Side-chain variation in a minibinder directed at molybdopterin synthase

The target was the catalytic subunit of a bacterial molybdopterin synthase, with the sequence: MNNFQIHTKALDERALYSEFCGICKELNYGAFLSFSGIIRAEGDISGLSFDIYEPLLKKWFNAWCEKTKDLNVKLFFAHTKGDVLVGECSYFAGIASSHRKNGLSIFAEFVEDFKQNAPIWKYDLINNERIYAKDRSFKLPNAGILGISNRNCK

The starting minibinder had the sequence: SRQEAFIKDIEAILEVVKGYPPSELGVEEVRQGVKMLKAMAREVLSPKKAEKLIKKLERFLKAFEAQ

Co-folded model of the target and the binder:
Amino acid sequence: MNNFQIHTKALDERALYSEFCGICKELNYGAFLSFSGIIRAEGDISGLSFDIYEPLLKKWFNAWCEKTKDLNVKLFFAHTKGDVLVGECSYFAGIASSHRKNGLSIFAEFVEDFKQNAPIWKYDLINNERIYAKDRSFKLPNAGILGISNRNCK
Amino acid sequence: SRQEAFIKDIEAILEVVKGYPPSELGVEEVRQGVKMLKAMAREVLSPKKAEKLIKKLERFLKAFEAQ
Repeated sequence: MNNFQIHTKALDERALYSEFCGICKELNYGAFLSFSGIIRAEGDISGLSFDIYEPLLKKWFNAWCEKTKDLNVKLFFAHTKGDVLVGECSYFAGIASSHRKNGLSIFAEFVEDFKQNAPIWKYDLINNERIYAKDRSFKLPNAGILGISNRNCK
Repeated sequence: SRQEAFIKDIEAILEVVKGYPPSELGVEEVRQGVKMLKAMAREVLSPKKAEKLIKKLERFLKAFEAQ
């Protein structure tokens, strides 16, 4: 099972959930949480498009796995590079955990850190063109690997 | 501006990658990433700004590969 996946089409989140949640039986884990990023209809867009700097995204995910290795959890991540239409899924995060408390305590930070720090550019899809969406794109912090550094509040 | 923000984001990525030895990130993976960034620059930036950033990306890749 590959717990870090980059796809060239919209994610089949139902298939991903079934595959990843299945690890709970193998590990005797009692909890699984997931978060799916679904493209919303906003303005005149038909969808979003994504470019990913994959070496750094993989490094980010591996750092999270290392940080949580002794916490009785297993993390899962998938994202689309390329075009994803309104209503389709572009992002999937999952956590399998021995019980709900350790999964819940980690998962929100995992999802939020992705949203703040992942090297992913977003483009609006309008009339078969993609237009860089400055306000939708995540920005890298200016410190080390994509760590859980403080947010720029201003 | 949108173009200035884009350039800053690309430069931030280069600074992060520069901090890793080639053995840790993979030379081929970094090379493919730079190829993508060059294509993105041509798409997002004016021709003059794109050419300037592309030359910077090419110098970066050469330095990275020489490690």

All structures and binding effects described here were predicted by computation, and none should be taken as an experimental result.

The first candidate carried Met40Arg, in the binder's second helix, where methionine lay against target Asp51 and Trp121. It ranked far lower than the starting design, which remained the baseline. Arginine formed a salt bridge with target Asp51 but left Trp121 and approached the like-charged Arg130. The ion pair probably could not offset this repulsion and the lost nonpolar packing.

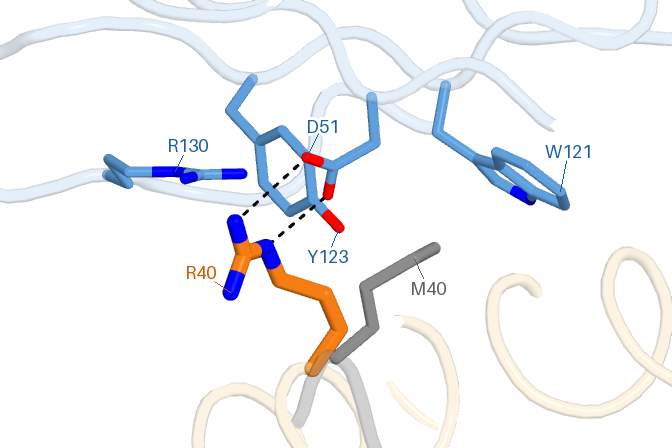
Met40Arg beside target Asp51, Trp121 and Arg130, with the old side chain in gray, the new one in orange and target residues in blue. In every panel, a dashed line is a polar contact in that particular model; the text counts only contacts that most of the models share.

Arg2Tyr and Ala5Glu were made together in the first helix, where Arg2 touched target Tyr132 and Ala5 touched target Lys134. The pair came out ahead in the prediction and entered the baseline. Tyr2 rested on both target residues, while Glu5 kept the Lys134 contact and added a salt bridge to target Lys139. Either the aromatic packing or the complementary charge could have been responsible.

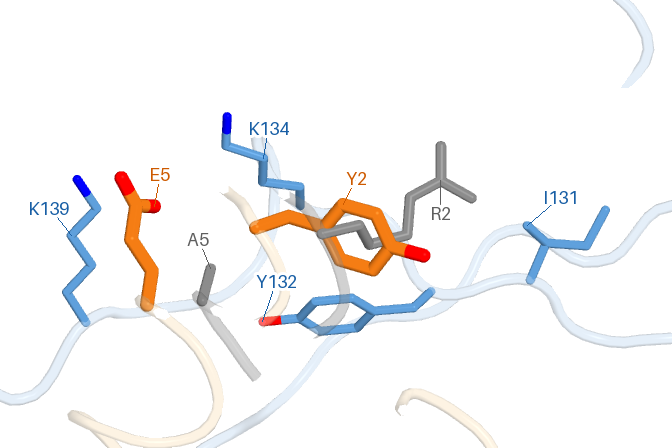
Arg2Tyr and Ala5Glu with target Tyr132, Lys134 and Lys139.

Leu37Trp enlarged a second-helix residue that sat against target Tyr53 and Trp121. The calculation strongly favored it, and it was carried forward. Tryptophan kept both partners, and hydrogen bonds appeared between binder Asp9 and target Tyr132 and, through backbone atoms, from binder Glu24 and Glu29 to target Lys59 and Tyr53, respectively. The larger ring probably fitted this aromatic surface more fully, although the binder lost the packing of Val17 and the salt bridge of Glu24.

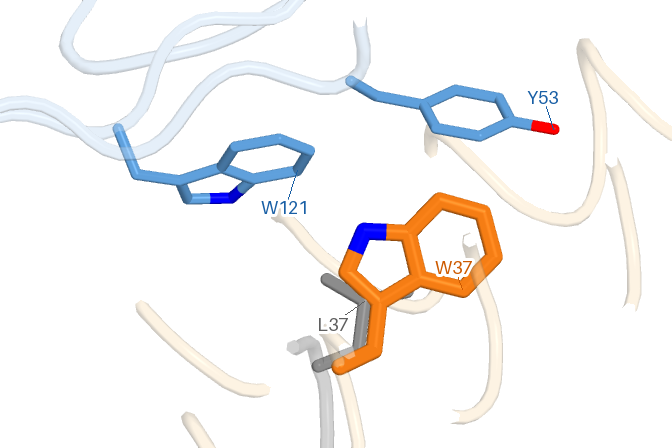
Leu37Trp with target Tyr53 and Trp121.

The next candidate combined Tyr2Arg, at a contact with target Tyr132, and Trp37Phe, at the contact with target Tyr53 and Trp121. It ranked below the baseline. Both residues kept their partners and Arg2 gained a salt bridge to target Asp135, but the hydrogen bonds of binder Asp9 and Glu24 disappeared. The smaller ring may have supported the interface less well, though its effect was not isolated.

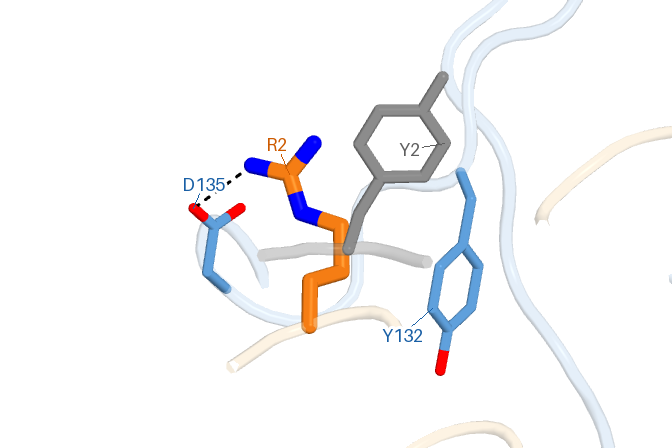
Tyr2Arg with target Tyr132 and Asp135.

In the first helix, Phe6Met replaced a ring lying on target Tyr132, and Val17Met lengthened a residue that only grazed target Tyr53. The combination was predicted to be deleterious. Met6 retained its partner and Met17 reached target Tyr53 and Leu56, yet binder Asp9, Ile10 and Ile13 lost interactions with target Tyr132, Trp121 and Leu56, respectively. The local gain seemed to come at the expense of the intervening helix.

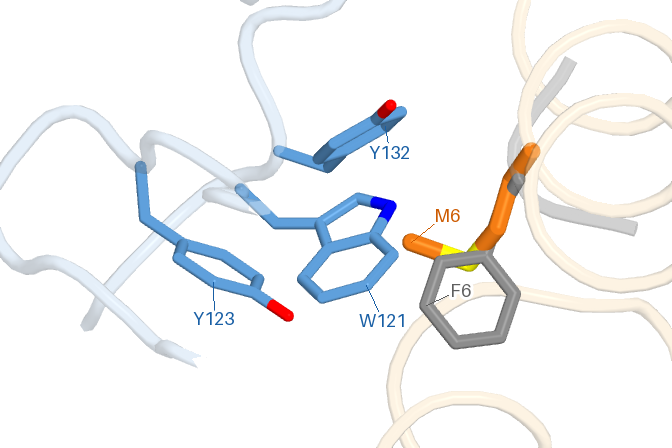
Phe6Met with target Trp121, Tyr123 and Tyr132.

Glu29Tyr and Glu43Asp altered opposite ends of the second helix. Glu29 had touched target Pro55 and made a backbone hydrogen bond to Tyr53, while Glu43 had formed a salt bridge with target Arg130. This candidate came out far behind in the prediction. All of those interactions survived, and small rearrangements around target Leu56 did not readily explain so large a loss.

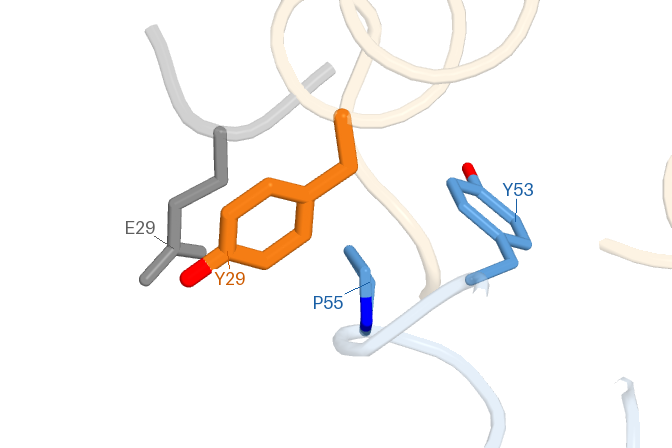
Glu29Tyr with target Tyr53 and Pro55.

Glu5Ala shortened the residue adjoining target Lys134, and was paired with Trp37Phe at the contact with target Tyr53 and Trp121. The calculation disfavored the pair. Ala5 had no lasting partner, and although Phe37 still met both aromatic residues, binder Asp9 and Glu24 again lost their hydrogen bonds. This recurrence suggested that tryptophan helped to seat the binder, without excluding a cost from Ala5.

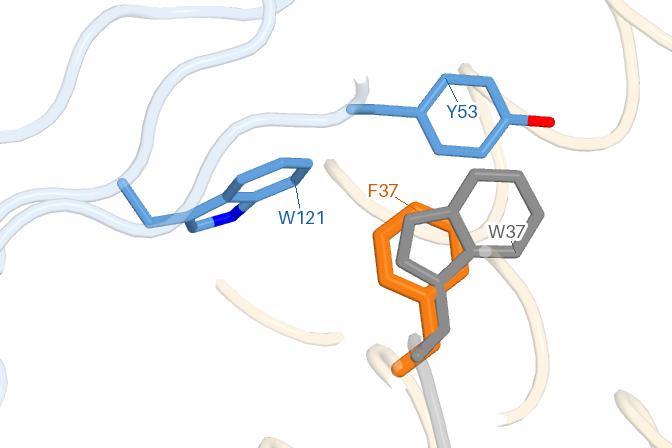
Trp37Phe with target Tyr53 and Trp121.

Ser1Asn changed the binder's amino terminus, which had no stable contact, and Ile13Asp changed a first-helix residue nestled against target Leu56 and Trp121. The candidate ranked much lower. Asn1 remained free and Asp13 stayed beside the same target residues, but the binder shifted position. Placing a carboxylate against nonpolar groups, where it would lose hydration, was the likelier cause.

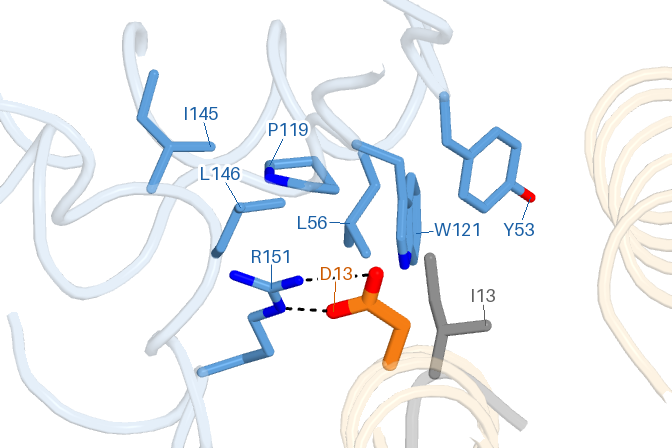
Ile13Asp with surrounding target residues, including Tyr53, Leu56 and Trp121.

Gly33Ile introduced a branched side chain where the second helix just brushed target Tyr53. It was predicted to be strongly deleterious. No reliable arrangement of the complex emerged, so new contacts could not be assigned. Glycine probably allowed a close approach that isoleucine obstructed.

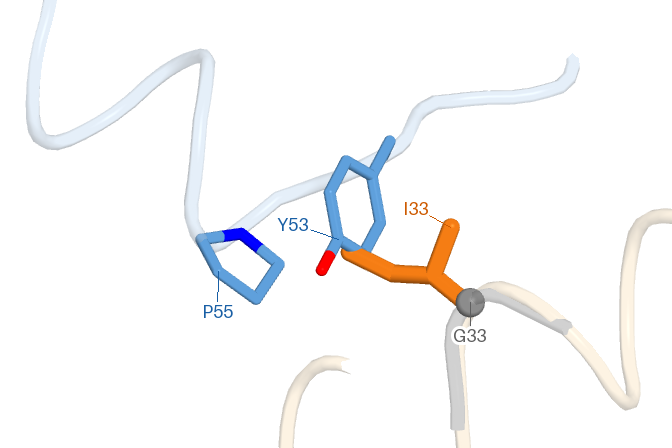
Gly33Ile superimposed on the baseline pose, with target Tyr53 and Pro55.

Glu29Trp and Met40Phe placed aromatic rings in the second helix, where Glu29 had met target Tyr53 and Pro55, and Met40 had met target Asp51 and Trp121. The calculation heavily disfavored this candidate, and the binder could not be placed with confidence. Either rigid ring may have been too bulky for a site that accommodated a flexible chain.

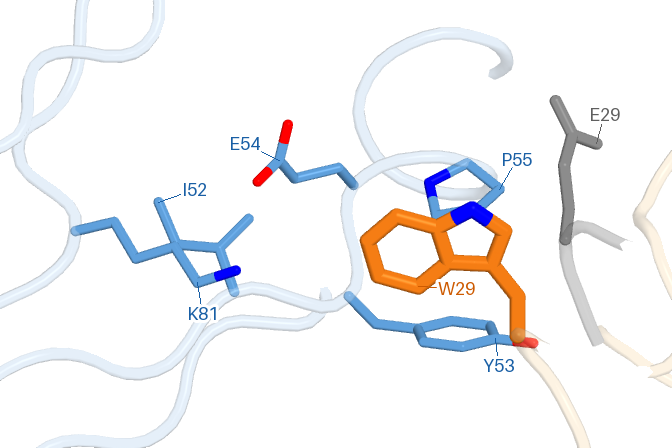
Glu29Trp with nearby target residues, including Tyr53, Glu54 and Pro55.

Ala12Leu and Ile13Glu changed neighbors in the first helix, of which Ala12 had no persistent partner and Ile13 contacted target Leu56 and Trp121. The pair fell far behind in the prediction, leaving the binding geometry uncertain. As with aspartate, an acid at the nonpolar position 13 was the probable difficulty, although neither acid was examined alone.

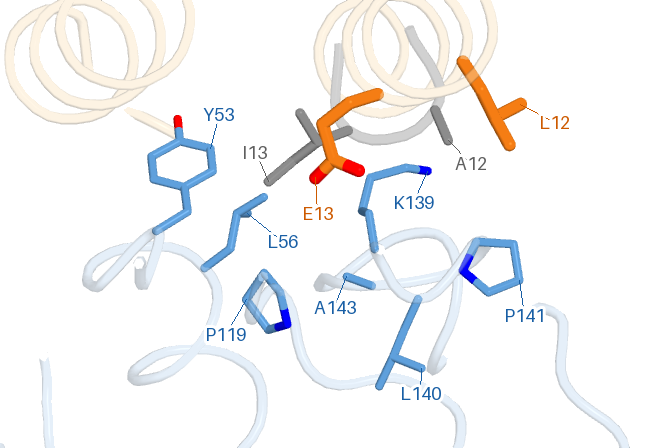
Ala12Leu and Ile13Glu with target residues including Leu56, Pro119 and Leu140.

Ser1Asn, at the free terminus, was next combined with Glu24Tyr, in the loop after the first helix, where glutamate made a backbone hydrogen bond to target Lys59. The outcome was predicted to be about neutral, and the baseline was retained. Asn1 stayed unengaged, while Tyr24 preserved the bond and leaned on target Lys59 as binder Tyr20 withdrew from it. One contact had apparently been traded for another.

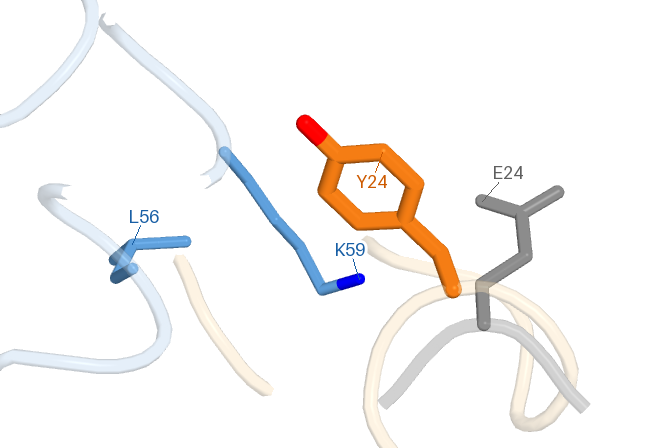
Glu24Tyr with target Leu56 and Lys59.

Glu5Ile removed the charge beside target Lys134, and Val44Ala trimmed a second-helix residue in marginal contact with target Tyr123 and Tyr132. This candidate ranked about level with the baseline and was not adopted. Ile5 settled against target Phe138, whereas Ala44 had no regular partner. Both positions seemed tolerant, though opposing effects could have cancelled.

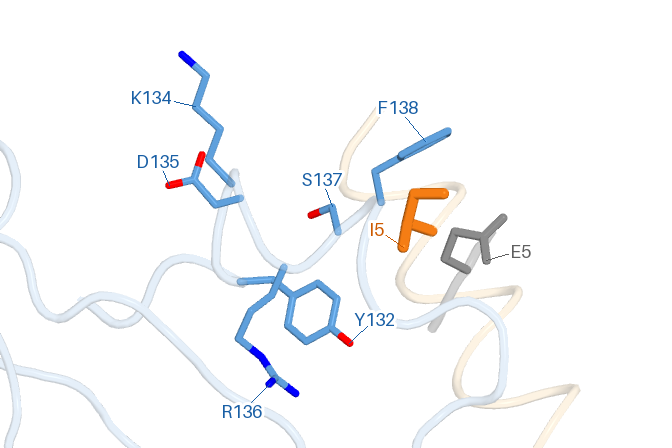
Glu5Ile with target residues including Tyr132, Lys134 and Phe138.

Glu5Gln and Glu29Lys made the binder more positive, at its contact with target Lys134 and its contact with target Tyr53 and Pro55, respectively. Together they were strongly disfavored by the calculation, which gave no dependable model of the complex. The apparent tolerance of position 5 made the charge reversal at position 29 the more plausible cause.

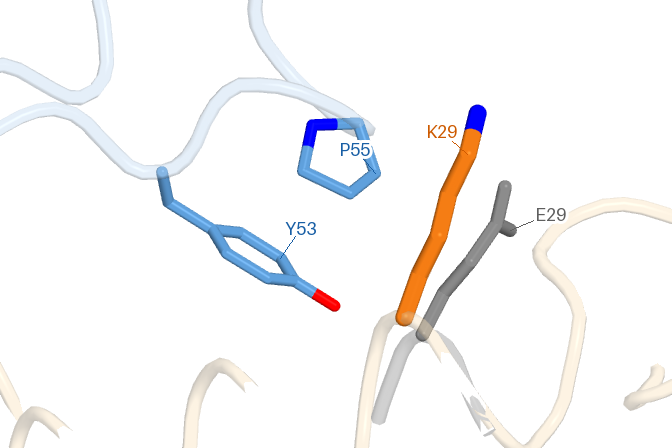
Glu29Lys superimposed on the baseline pose, with target Tyr53 and Pro55.

Met36Leu altered a second-helix residue touching target Ile52, Tyr53 and Trp121, while Phe64Tyr altered a third-helix residue with no sustained target contact. The pair was predicted to be beneficial and became the new baseline. Leu36 lay against target Asp51 and Tyr53, Tyr64 remained unengaged, and binder Ile13 and Val16 parted from target Leu56. The less flexible leucine may have been cheaper to fix in place, but the contacts offered no clear explanation, and Tyr64 could have acted through the fold.

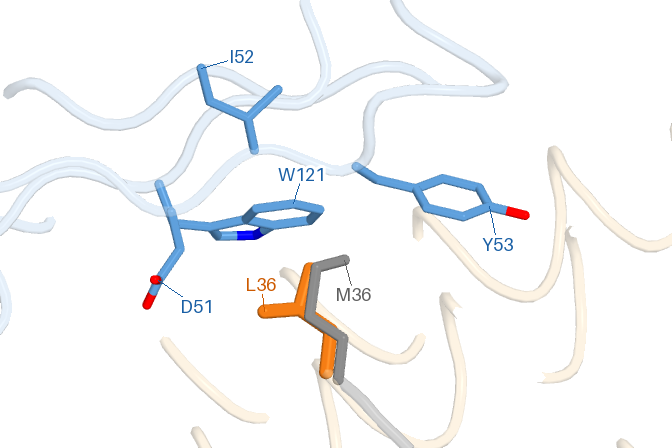
Met36Leu with target Asp51, Ile52, Tyr53 and Trp121.

Ile13Leu moved the branch point of a side chain resting on target Trp121. It came out behind in the prediction. Leucine kept that partner and added target Leu140, while binder Tyr2 gained target Lys134. These additions did not account for the decline, which suggested a preference for the shape of isoleucine.

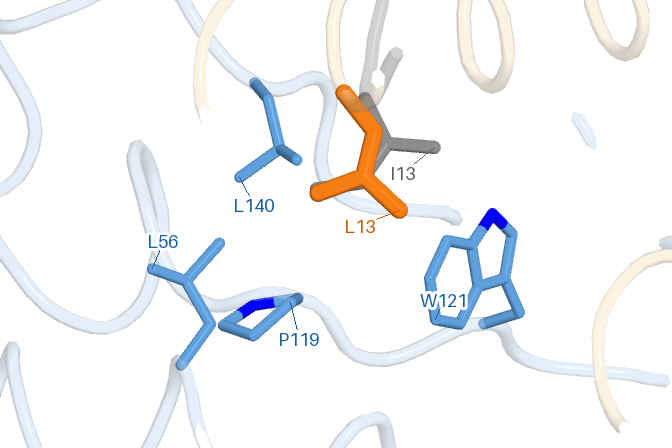
Ile13Leu with target Leu56, Pro119, Trp121 and Leu140.

Val16Ala reduced a first-helix residue lying against target Pro141, and Gln32Val replaced a second-helix residue that skimmed target Pro55. The candidate ranked lower. Ala16 made only a glancing contact with target Leu56 and Val32 had no consistent partner, although binder Ile13 gained target Tyr53. Lost packing or the weaker helix preference of valine relative to glutamine could have contributed.

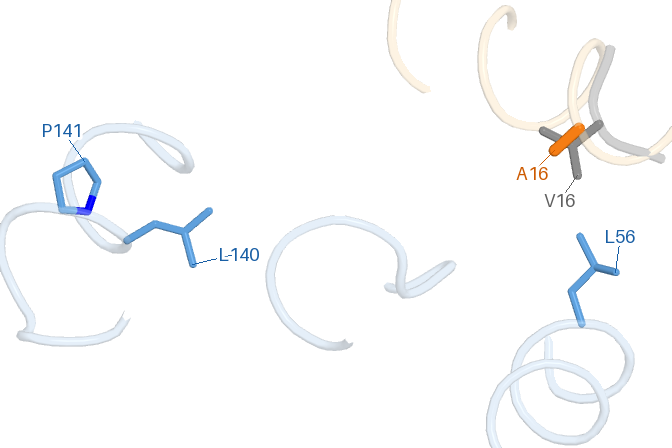
Val16Ala with target Leu56, Leu140 and Pro141.

Ile13Tyr and Gly33Thr enlarged two residues, the former in contact with target Trp121 and the latter just within reach of target Tyr53. The prediction placed this candidate far behind, and its orientation on the target was unresolved. Crowding was plausible at either site, and agreed with the earlier result for isoleucine at position 33.

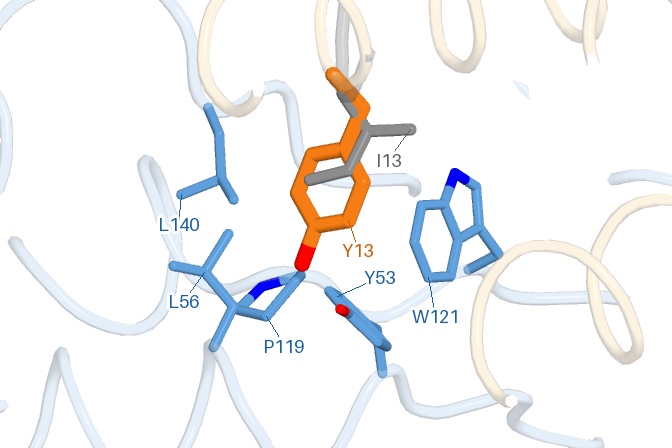
Ile13Tyr superimposed on the baseline pose, with target residues including Tyr53, Leu56 and Trp121.

Tyr20Glu replaced a loop residue that spanned target Leu56, Lys59 and Arg151. The calculation disfavored it. Glutamate formed a salt bridge with target Lys59 but gave up the other partners, and the binder shifted, returning Ile13 and Val16 to target Leu56 while losing the backbone hydrogen bond of its own Glu24. The broad ring was probably worth more than an ion pair here.

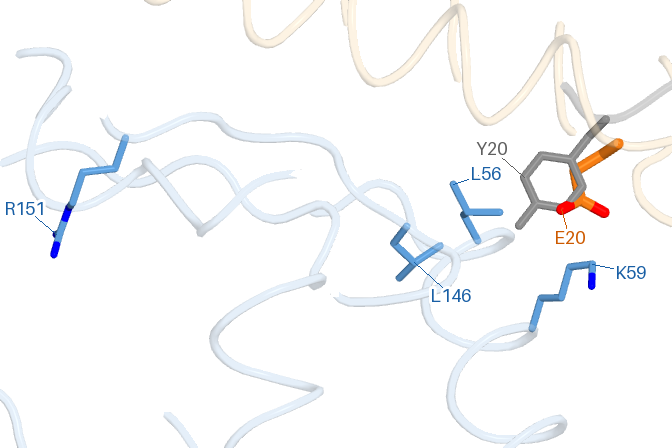
Tyr20Glu with target Leu56, Lys59, Leu146 and Arg151.

The highest-ranked design carried Arg2Tyr, Ala5Glu, Met36Leu, Leu37Trp and Phe64Tyr. It came out far ahead of the starting design in the prediction, with a confidently modelled interface and the sequence: SYQEEFIKDIEAILEVVKGYPPSELGVEEVRQGVKLWKAMAREVLSPKKAEKLIKKLERFLKAYEAQ

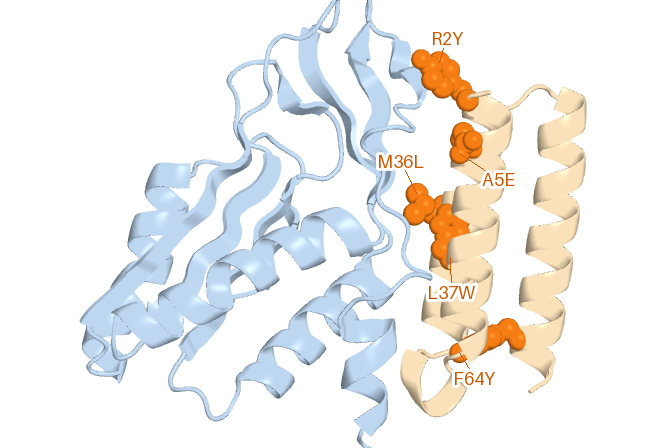
The final complex, with the target in pale blue, the binder in pale orange and side chains that differ from the start as orange spheres.

Overall, the predictions favored a closely fitted nonpolar face over target Tyr53 and Trp121, supplied by binder Ile13, Leu36, Trp37 and Met40. Tryptophan at position 37 gave the clearest individual gain, isoleucine was preferred even to leucine at position 13, and glycine was preferred at position 33. Around this center, binder Phe6 covered target Tyr132, Val16 met target Pro141, and the ring of Tyr20 lay across target Leu56, Lys59 and Arg151.

At the margins, the favored design presented acids to basic target residues: binder Glu5 and Asp9 to Lys139, Glu24 to Arg151, and Glu43 to Arg130. Binder positions 5 and 24 appeared replaceable, whereas every candidate that altered Glu29, beside target Tyr53 and Pro55, ranked far lower, albeit always with a second mutation. The predictions argued against acids at binder position 13, arginine at 40, added bulk at 33 and a smaller ring at 37, and against exchanging the packing at positions 20 and 40 for a salt bridge.